The target was the bacterial thiamin/hydroxymethyl pyrimidine-binding YkoF putative domain-containing protein.

Target sequence, with residues cited without a prefix: MLITAQFSIYPLKVENYGDYVYDTVRIVKSFGLDVTVGPTSSVTYGDSELIFKAFNEVMRQFEGKVHFVFVITLSNACPKP

Starting antibody Fv, with heavy (H:) and light (L:) chains each numbered sequentially: VH: EVQLVESGGGLVQPKGSLKLSCAASGFTFSIFSMNWVRQAPGKGLEWVARIRTKVYSSVTYYADSVKDRFTISRDDSQSMLYLQMNNLKTEDTAMYYCVRSGFNYWGQGTSVTVSS VL: DIQMTQSPASLSASVGETVTITCRASGNIRGELAWFQQKQGKSPQLLVYNADSLADGVPSRFSGSGSGTQYSLKINSLQPEDFGSYYCQHTYDEPYTFGGGTKLEIK

Modelled complex:
């Protein structure tokens, strides 16, 4: 189904948190999803299965490297960013 | 099954025009940026153009070698990608591929030959 | 515009050998680099995205590495089906330029 996903990542106990924020956006874009980067979060619009696959890959790539909080808000009510 | 099928290639004279089409199926076309990539005979790959989705105002990007001569466009209702090629040159001779954003799905290509 | 310098242009190797192909970007591409395999007469196929992530269905004998401006594709224990052409590409910003290619031939 088509959804809007707002997302942000909060790496814990690291000095290079900006690199993890950039990498999160880069990974989502690599699935062919367009991303709008905002001051506190990012937004993508697309198929839910593809978006969840992208978010799973973000978590997989950070596994064992950094503890994080990944905040994700999903909506089907407002399909454009 | 994701499918991309190019068509519209052929033989054309220098300074001529040609319009390529790419029919997409097996995915929601309207949510993906799309690209054209070409390959001259016996040569490497060259990125040609990209068009973003309607959500991002269908912004277009072009390689310098084709800028102002080629126009990329899309019809989301028909799931079609297009490349209008004007003022063709012999160096535009190539196989032209339709490519979905992420570069994980490519069509089979359509051949363009620009020759006197 | 970022240019990709790929080396070597051609490479001969035997089945079972390990080979490495390199790409240098003219500016920092922050890991937004892909590797493709192209067999003669076929469309390119994605092998590696984001420098070090294997595309679906790609054998684990392929691996990508690198950061900044320097990137490599390593093929362990070459198989007969691995011979063909290889290309790198960045997707950091447009134009999404490709490297010049590497033709991998059986020795």

None of these antibodies was made or assayed, so every structure and every effect on binding is a computed prediction.

The first mutant had threonine in place of H:Ile31, a CDR-H1 residue that lay against the target's Leu2, Tyr45, Gly46 and Asp47. Predicted affinity increased, and this became the best design so far. Threonine kept the contacts with Tyr45 and Gly46, while H:Thr28 took over the one with Leu2. A smaller side chain that was still branched may have let the loop settle more comfortably against these strands.

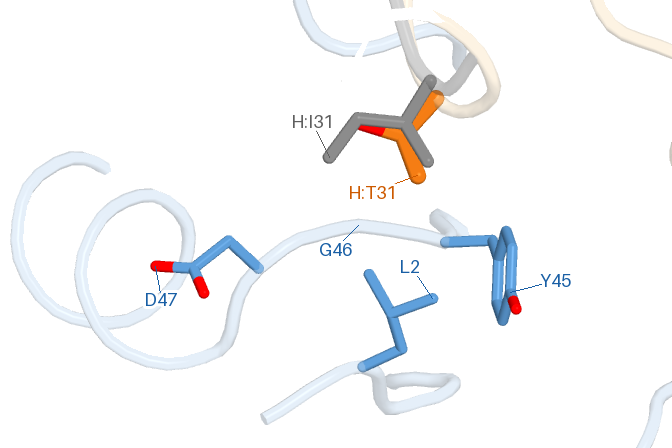
Threonine (orange, the new side chain) in place of H:Ile31 (gray, the old one), with the target's Leu2, Tyr45, Gly46 and Asp47 in blue. The close-ups each come from a single predicted structure, whose polar contacts are dashed; only those that persist from model to model count as bonds in the text.

Lysine in place of L:Gly31 added a side chain to CDR-L1, where glycine had only grazed the helical Arg26. The mutant scored above the best design so far, and the swap was carried forward. The lysine sat close to Arg26, pairing two positive charges that would normally repel, so the contacts did not explain the gain.

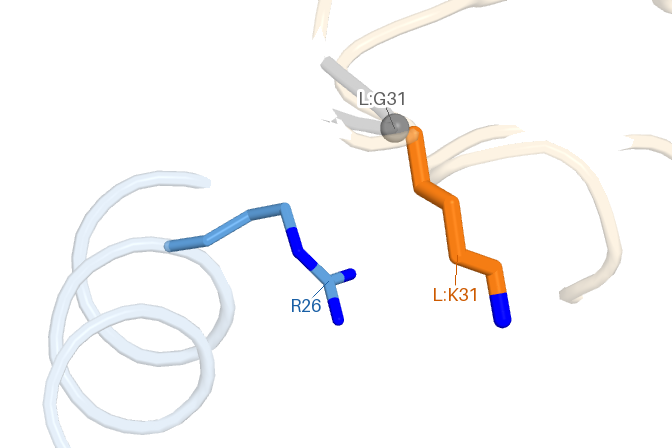
Lysine in place of L:Gly31, beside the target's Arg26.

Aspartate was then tried in place of H:Thr31, which rested on Tyr45 and Gly46. Predicted affinity decreased sharply, and threonine stayed. The mutant could not be placed on the target with confidence. A carboxylate is costly to bury against an aromatic ring and backbone, and the nearby Asp47 may also have repelled it.

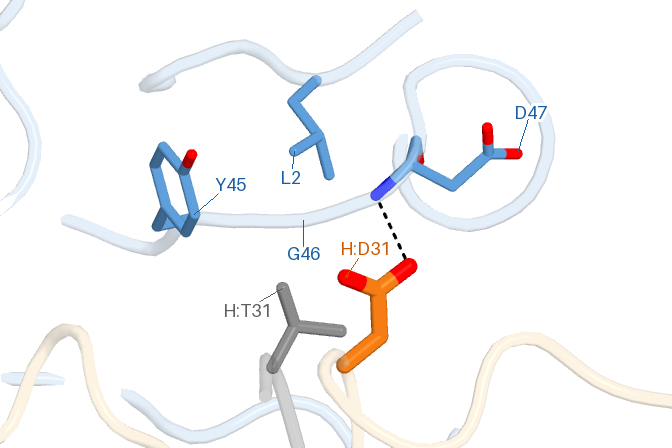
Aspartate in place of H:Thr31, with the target's Leu2, Tyr45, Gly46 and Asp47.

In CDR-L3, leucine in place of L:Tyr92 removed a ring that leaned on the helical Tyr22. The mutant scored about level with the best design so far and was not adopted. Leucine hardly reached Tyr22, which suggested that the contact between the rings contributed little.

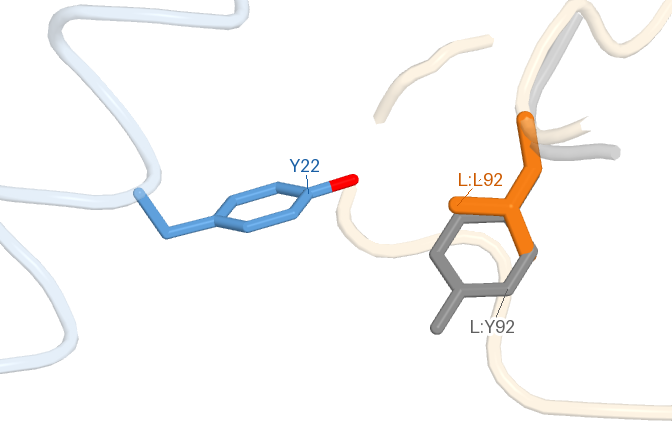
Leucine in place of L:Tyr92, near the target's Tyr22.

Serine in place of H:Phe32 changed a CDR-H1 residue that lay over Gly32, in a target loop, and Leu50, in a helix. This mutant was expected to be a much weaker binder and was set aside. No reliable bound arrangement emerged. Glycine leaves room for a large side chain to approach and leucine offers it a nonpolar partner, and a small polar serine probably could use neither.

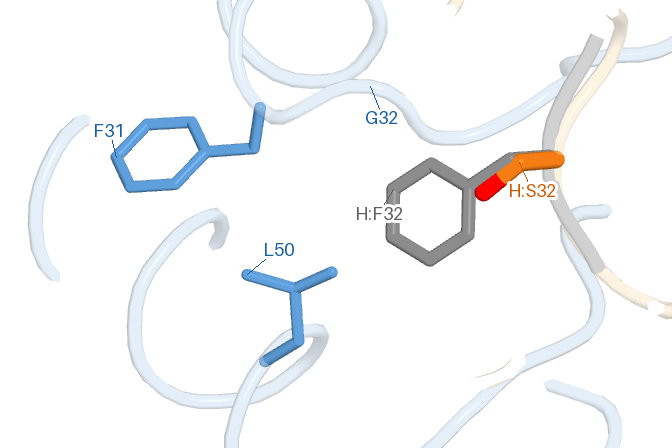
Serine in place of H:Phe32, with the target's Phe31, Gly32 and Leu50.

Phenylalanine in place of H:Tyr56 took the hydroxyl off a CDR-H2 ring. The tyrosine had covered Asp34, Val35 and Thr36, making hydrogen bonds to Thr36 and to the backbone of Asp34 and Val43. Predicted affinity increased, making this the best design so far. Phenylalanine lay against all of those residues, and H:Arg52 gained a hydrogen bond to Thr36 and closer contact with Asp34. The ring seemed to be the useful part: a buried hydroxyl must repay the cost of shedding water, and removing it may have freed Thr36 for the arginine.

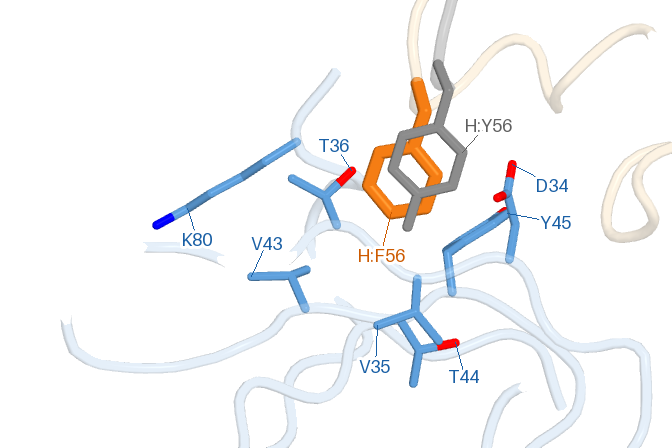
Phenylalanine in place of H:Tyr56, with the target's Asp34 to Thr36, Val43 to Tyr45, and Lys80.

Aspartate in place of H:Thr31, the residue on Tyr45 and Gly46, came up again, now with H:Phe56 present. The mutant scored far below the best design so far and was dropped. Once more there was no dependable model of the complex, so the change in CDR-H2 had apparently made a negative charge no easier to accommodate here.

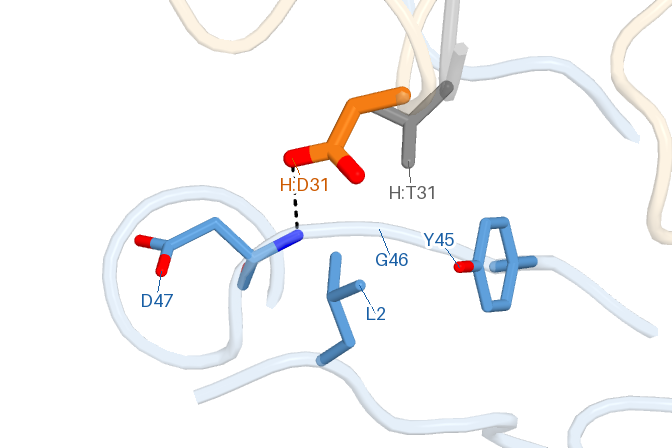
Aspartate in place of H:Thr31, with the target's Leu2, Tyr45, Gly46 and Asp47.

Arginine in place of L:Tyr49 altered a framework residue that sat against the helical Ser30. Predicted affinity decreased, so the tyrosine remained. Arginine only brushed Ser30. A flexible charged chain was probably a poorer cover than a flat ring, particularly on a helix that already carried the positive Arg26 and Lys29.

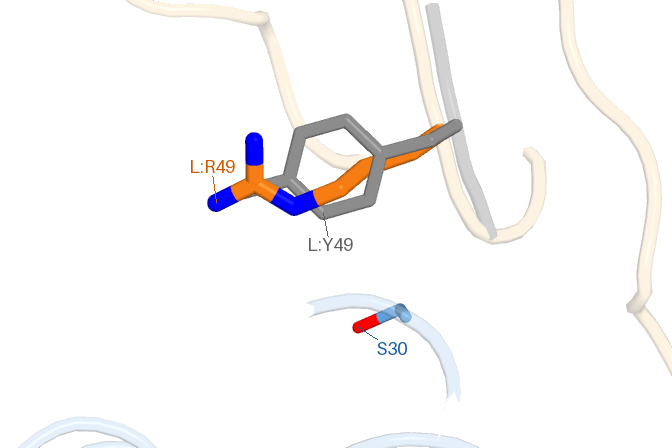
Arginine in place of L:Tyr49, near the target's Ser30.

In CDR-H3, leucine was put in place of H:Ser101, which touched Gly32 and formed a hydrogen bond with its backbone. The result was expected to be a far weaker binder and was not kept. Leucine still touched Gly32 but could not make the bond, and H:Ser33 lost its own hydrogen bond to Asp34. The extra bulk may have pushed the target loop out of register with the heavy chain.

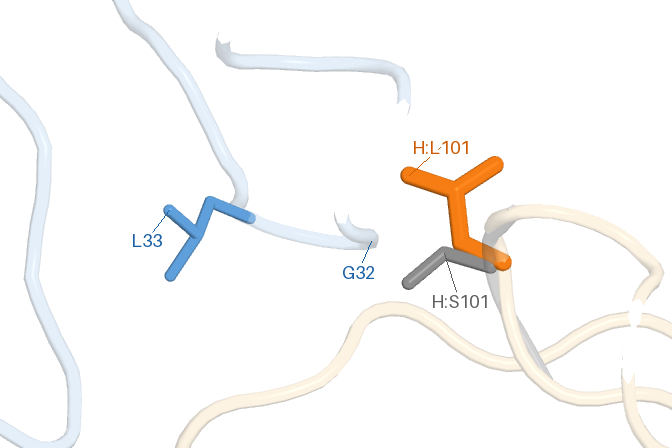
Leucine in place of H:Ser101, with the target's Gly32 and Leu33.

Tyrosine in place of L:Asn50 enlarged a CDR-L2 residue that lay along Arg26 and was hydrogen-bonded to Ser30. Predicted affinity decreased steeply, and the swap was discarded. The ring met Ile27 and Gln61 instead, while Arg26 gained a salt bridge with L:Glu32 and a contact with L:Tyr92. In the heavy chain, however, H:Arg52 lost its close fit to Asp34 and its bond to Thr36, and H:Phe56 left Val43. The larger residue seemed to have shifted the whole antibody, and the new contacts did not make up for it.

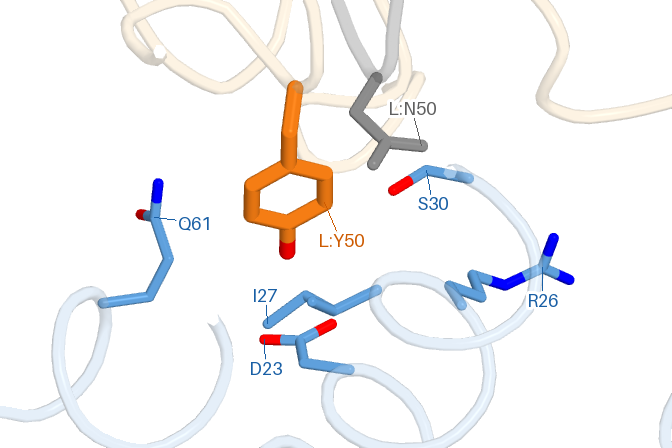
Tyrosine in place of L:Asn50, with the target's Asp23, Arg26, Ile27, Ser30 and Gln61.

Another mutant had leucine in place of H:Phe32, the ring over Gly32 and Leu50. It scored below the best design so far, which stood. Leucine kept those contacts and added Leu33, and L:Ser53 gained a hydrogen bond to Gln61, but H:Arg52 lost its close fit to Asp34 and its bonds to Val35 and Thr36. Nonpolar bulk appeared to do part of the job, although the flat ring probably positioned the neighboring loops better.

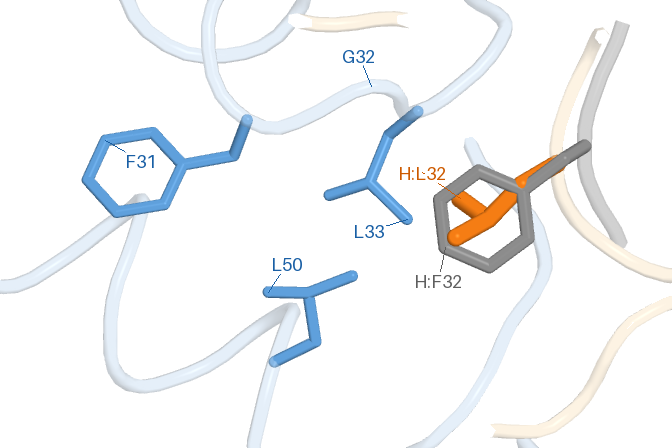
Leucine in place of H:Phe32, with the target's Phe31, Gly32, Leu33 and Leu50.

Glutamine in place of H:Phe32 presented a polar amide to the same Gly32 and Leu50 patch. A large decrease in predicted affinity followed, and phenylalanine was retained. Glutamine scarcely met Gly32 and missed Leu50, while H:Ser33 and H:Thr53 lost hydrogen bonds to Asp34. Since the similarly sized leucine had cost less, the patch seemed to call for a nonpolar side chain.

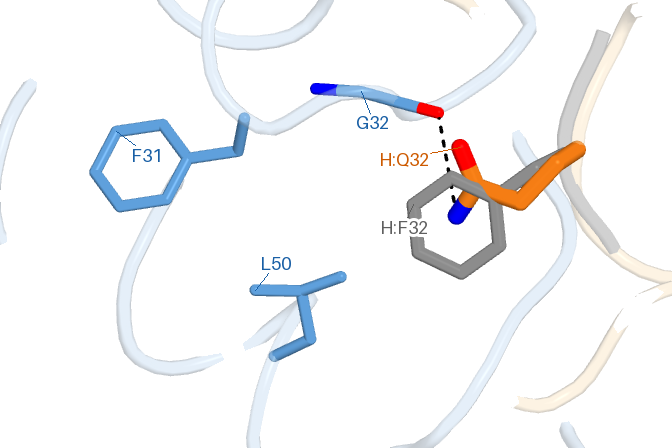
Glutamine in place of H:Phe32, with the target's Phe31, Gly32 and Leu50.

Asparagine in place of H:Arg52 shortened a CDR-H2 residue that lay against Asp34, formed a salt bridge with it, and donated hydrogen bonds to Thr36 and the Val35 backbone. The mutant was expected to be a weaker binder and went no further. Asparagine made only glancing contact with Asp34, H:Thr53 no longer pressed on that residue, and H:Phe56 came away from Val43, although L:Asn50 gained a hydrogen bond to Arg26. The amide likely lacked both the reach and the charge to hold this loop.

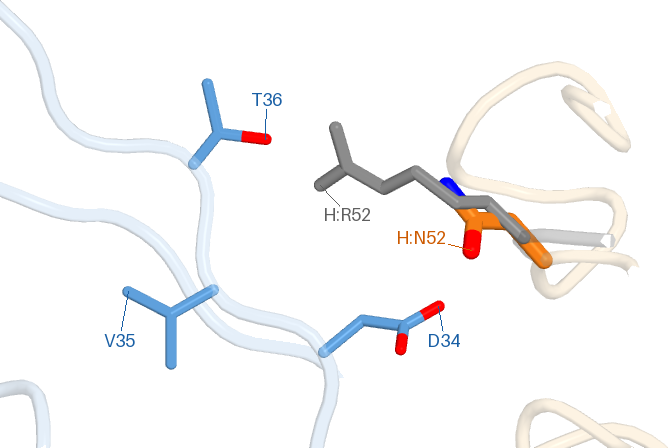
Asparagine in place of H:Arg52, with the target's Asp34, Val35 and Thr36.

With alanine in place of H:Phe32, a methyl group stood where the ring had covered Gly32 and Leu50. This mutant scored far below the best design so far and was rejected. Alanine made no lasting contact with the target, and the bond from H:Ser33 to Asp34 was lost. Being nonpolar was apparently not enough without the size to span the gap.

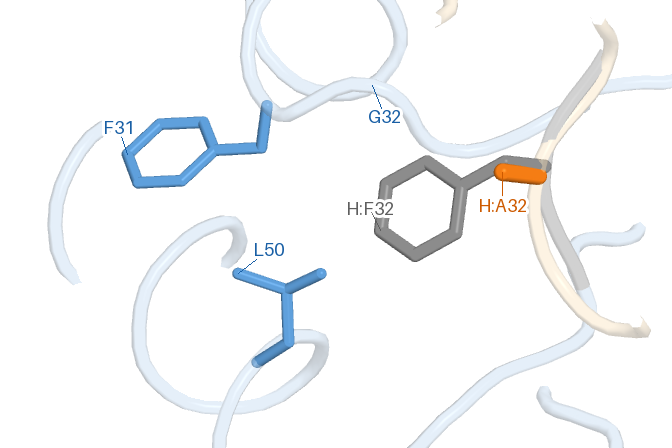
Alanine in place of H:Phe32, with the target's Phe31, Gly32 and Leu50.

Asparagine in place of H:Arg50 changed the other CDR-H2 residue that formed a salt bridge with Asp34. Predicted affinity decreased greatly, so the arginine stayed. Asparagine had no consistent partner on the target. H:Arg52 was still present, which suggested that the arginines were not redundant and that Asp34 was best met by both.

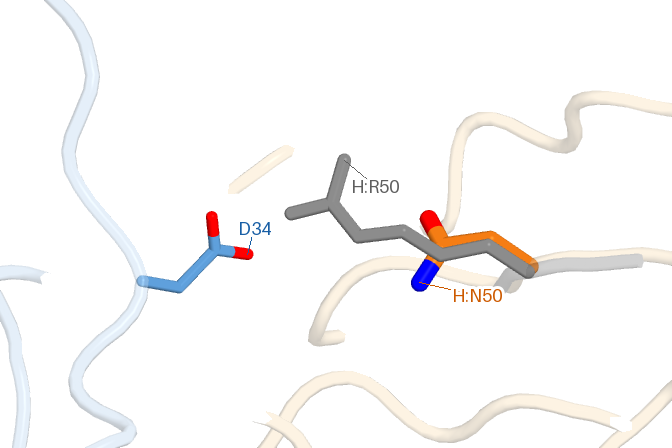
Asparagine in place of H:Arg50, with the target's Asp34.

Threonine in place of H:Val55 exchanged a methyl for a hydroxyl where CDR-H2 rested on Tyr45 and Pro79. The mutant scored below the best design so far and was not carried forward. Threonine only skimmed Tyr45, Lys80 and Pro81, H:Arg52 lost its bond to Thr36, and H:Phe56 lost touch with Val43. Valine and threonine have nearly the same shape, so added polarity against the tyrosine and proline rings was the likely cause.

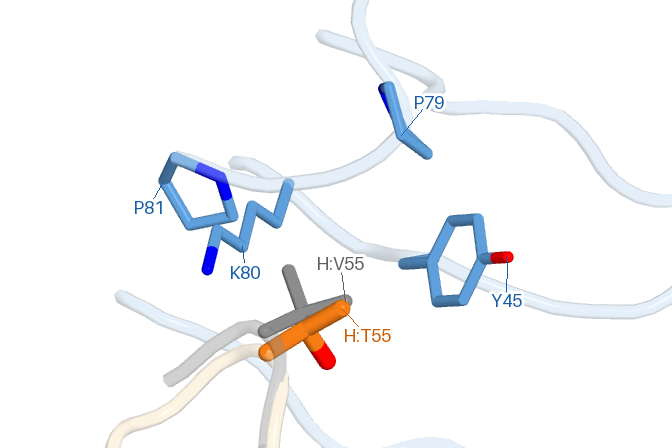
Threonine in place of H:Val55, with the target's Tyr45, Pro79, Lys80 and Pro81.

Phenylalanine was tried in place of H:Ser33, the CDR-H1 residue whose hydroxyl was hydrogen-bonded to Asp34. The expectation was a weaker binder, and serine was kept. The ring lay against Asp34 without replacing the bond, and the salt bridge from H:Arg50 disappeared. A bulky nonpolar group probably crowded the carboxylate away from its polar partners.

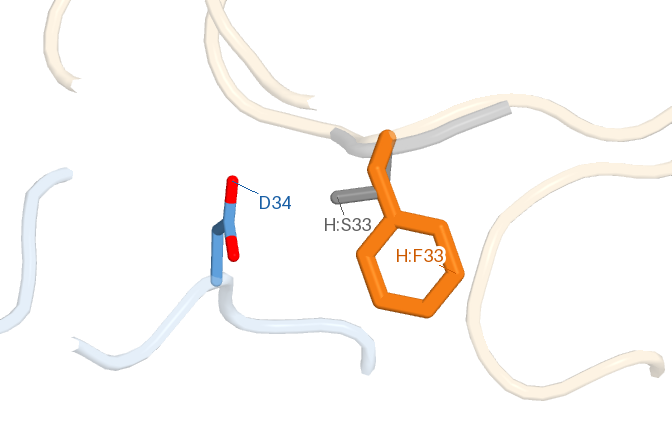
Phenylalanine in place of H:Ser33, beside the target's Asp34.

Glycine in place of H:Arg52 removed the side chain that paired with Asp34 and bonded to Val35 and Thr36. Predicted affinity decreased, leaving the best design so far unchanged. Glycine was hardly in contact with Asp34, and H:Thr53 no longer rested against that residue. The loss resembled the one with asparagine, consistent with a need for arginine's length and charge.

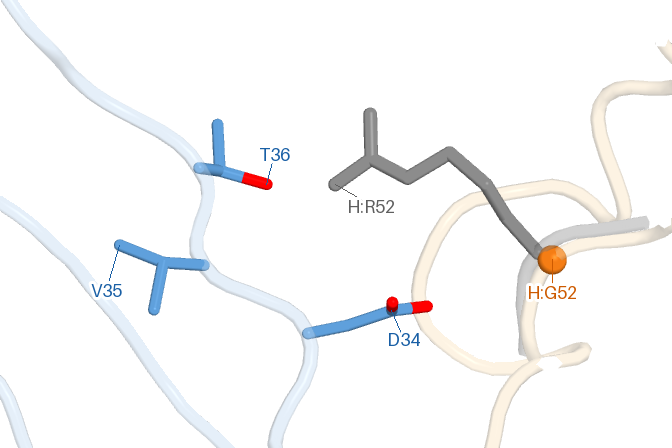
Glycine in place of H:Arg52, with the target's Asp34, Val35 and Thr36.

The best design overall carried threonine in place of H:Ile31, lysine in place of L:Gly31 and phenylalanine in place of H:Tyr56. It was expected to be a much stronger binder than the starting antibody, though its modelled interface was only moderately confident.

Final design: VH: EVQLVESGGGLVQPKGSLKLSCAASGFTFSTFSMNWVRQAPGKGLEWVARIRTKVFSSVTYYADSVKDRFTISRDDSQSMLYLQMNNLKTEDTAMYYCVRSGFNYWGQGTSVTVSS VL: DIQMTQSPASLSASVGETVTITCRASGNIRKELAWFQQKQGKSPQLLVYNADSLADGVPSRFSGSGSGTQYSLKINSLQPEDFGSYYCQHTYDEPYTFGGGTKLEIK

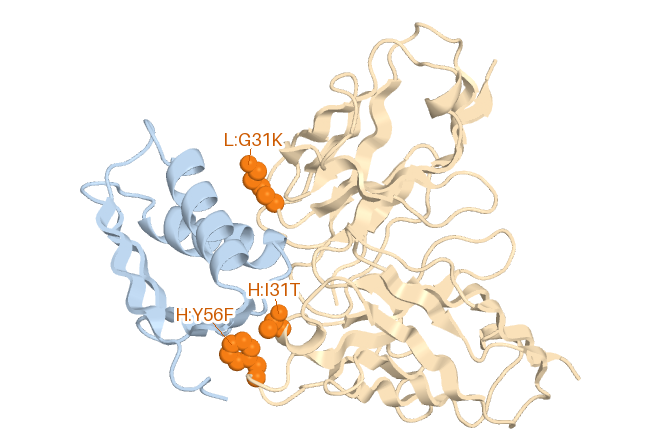
The whole final complex, with the target in pale blue, the antibody in pale orange and the side chains that differ from the start as orange spheres.

Above all, the predictions favored a close fit around the target loop from Gly32 to Thr36. Asp34 was best served by long, positive side chains at H:Arg50 and H:Arg52 and a small hydrogen-bonding one at H:Ser33. Gly32 suited a small polar partner for its backbone, H:Ser101, and a large nonpolar ring reaching across to Leu50, H:Phe32. Beside these, the predictions preferred a ring without a hydroxyl at H:Phe56, nonpolar H:Val55 against Tyr45 and Pro79, and small, uncharged H:Thr31 against Tyr45 and Gly46.

On the helix bearing Arg26 and Ser30, they favored the ring of L:Tyr49 and the compact amide of L:Asn50. L:Lys31 helped for reasons that remained unclear, and the ring of L:Tyr92 seemed dispensable. The swaps to avoid were those that put a negative charge in place of H:Thr31, made H:Phe32 smaller or polar, made H:Val55 polar, shortened either CDR-H2 arginine, or added bulk at H:Ser33, H:Ser101 or L:Asn50. New contacts elsewhere did not rescue mutants that loosened the modelled hold on the Asp34 loop.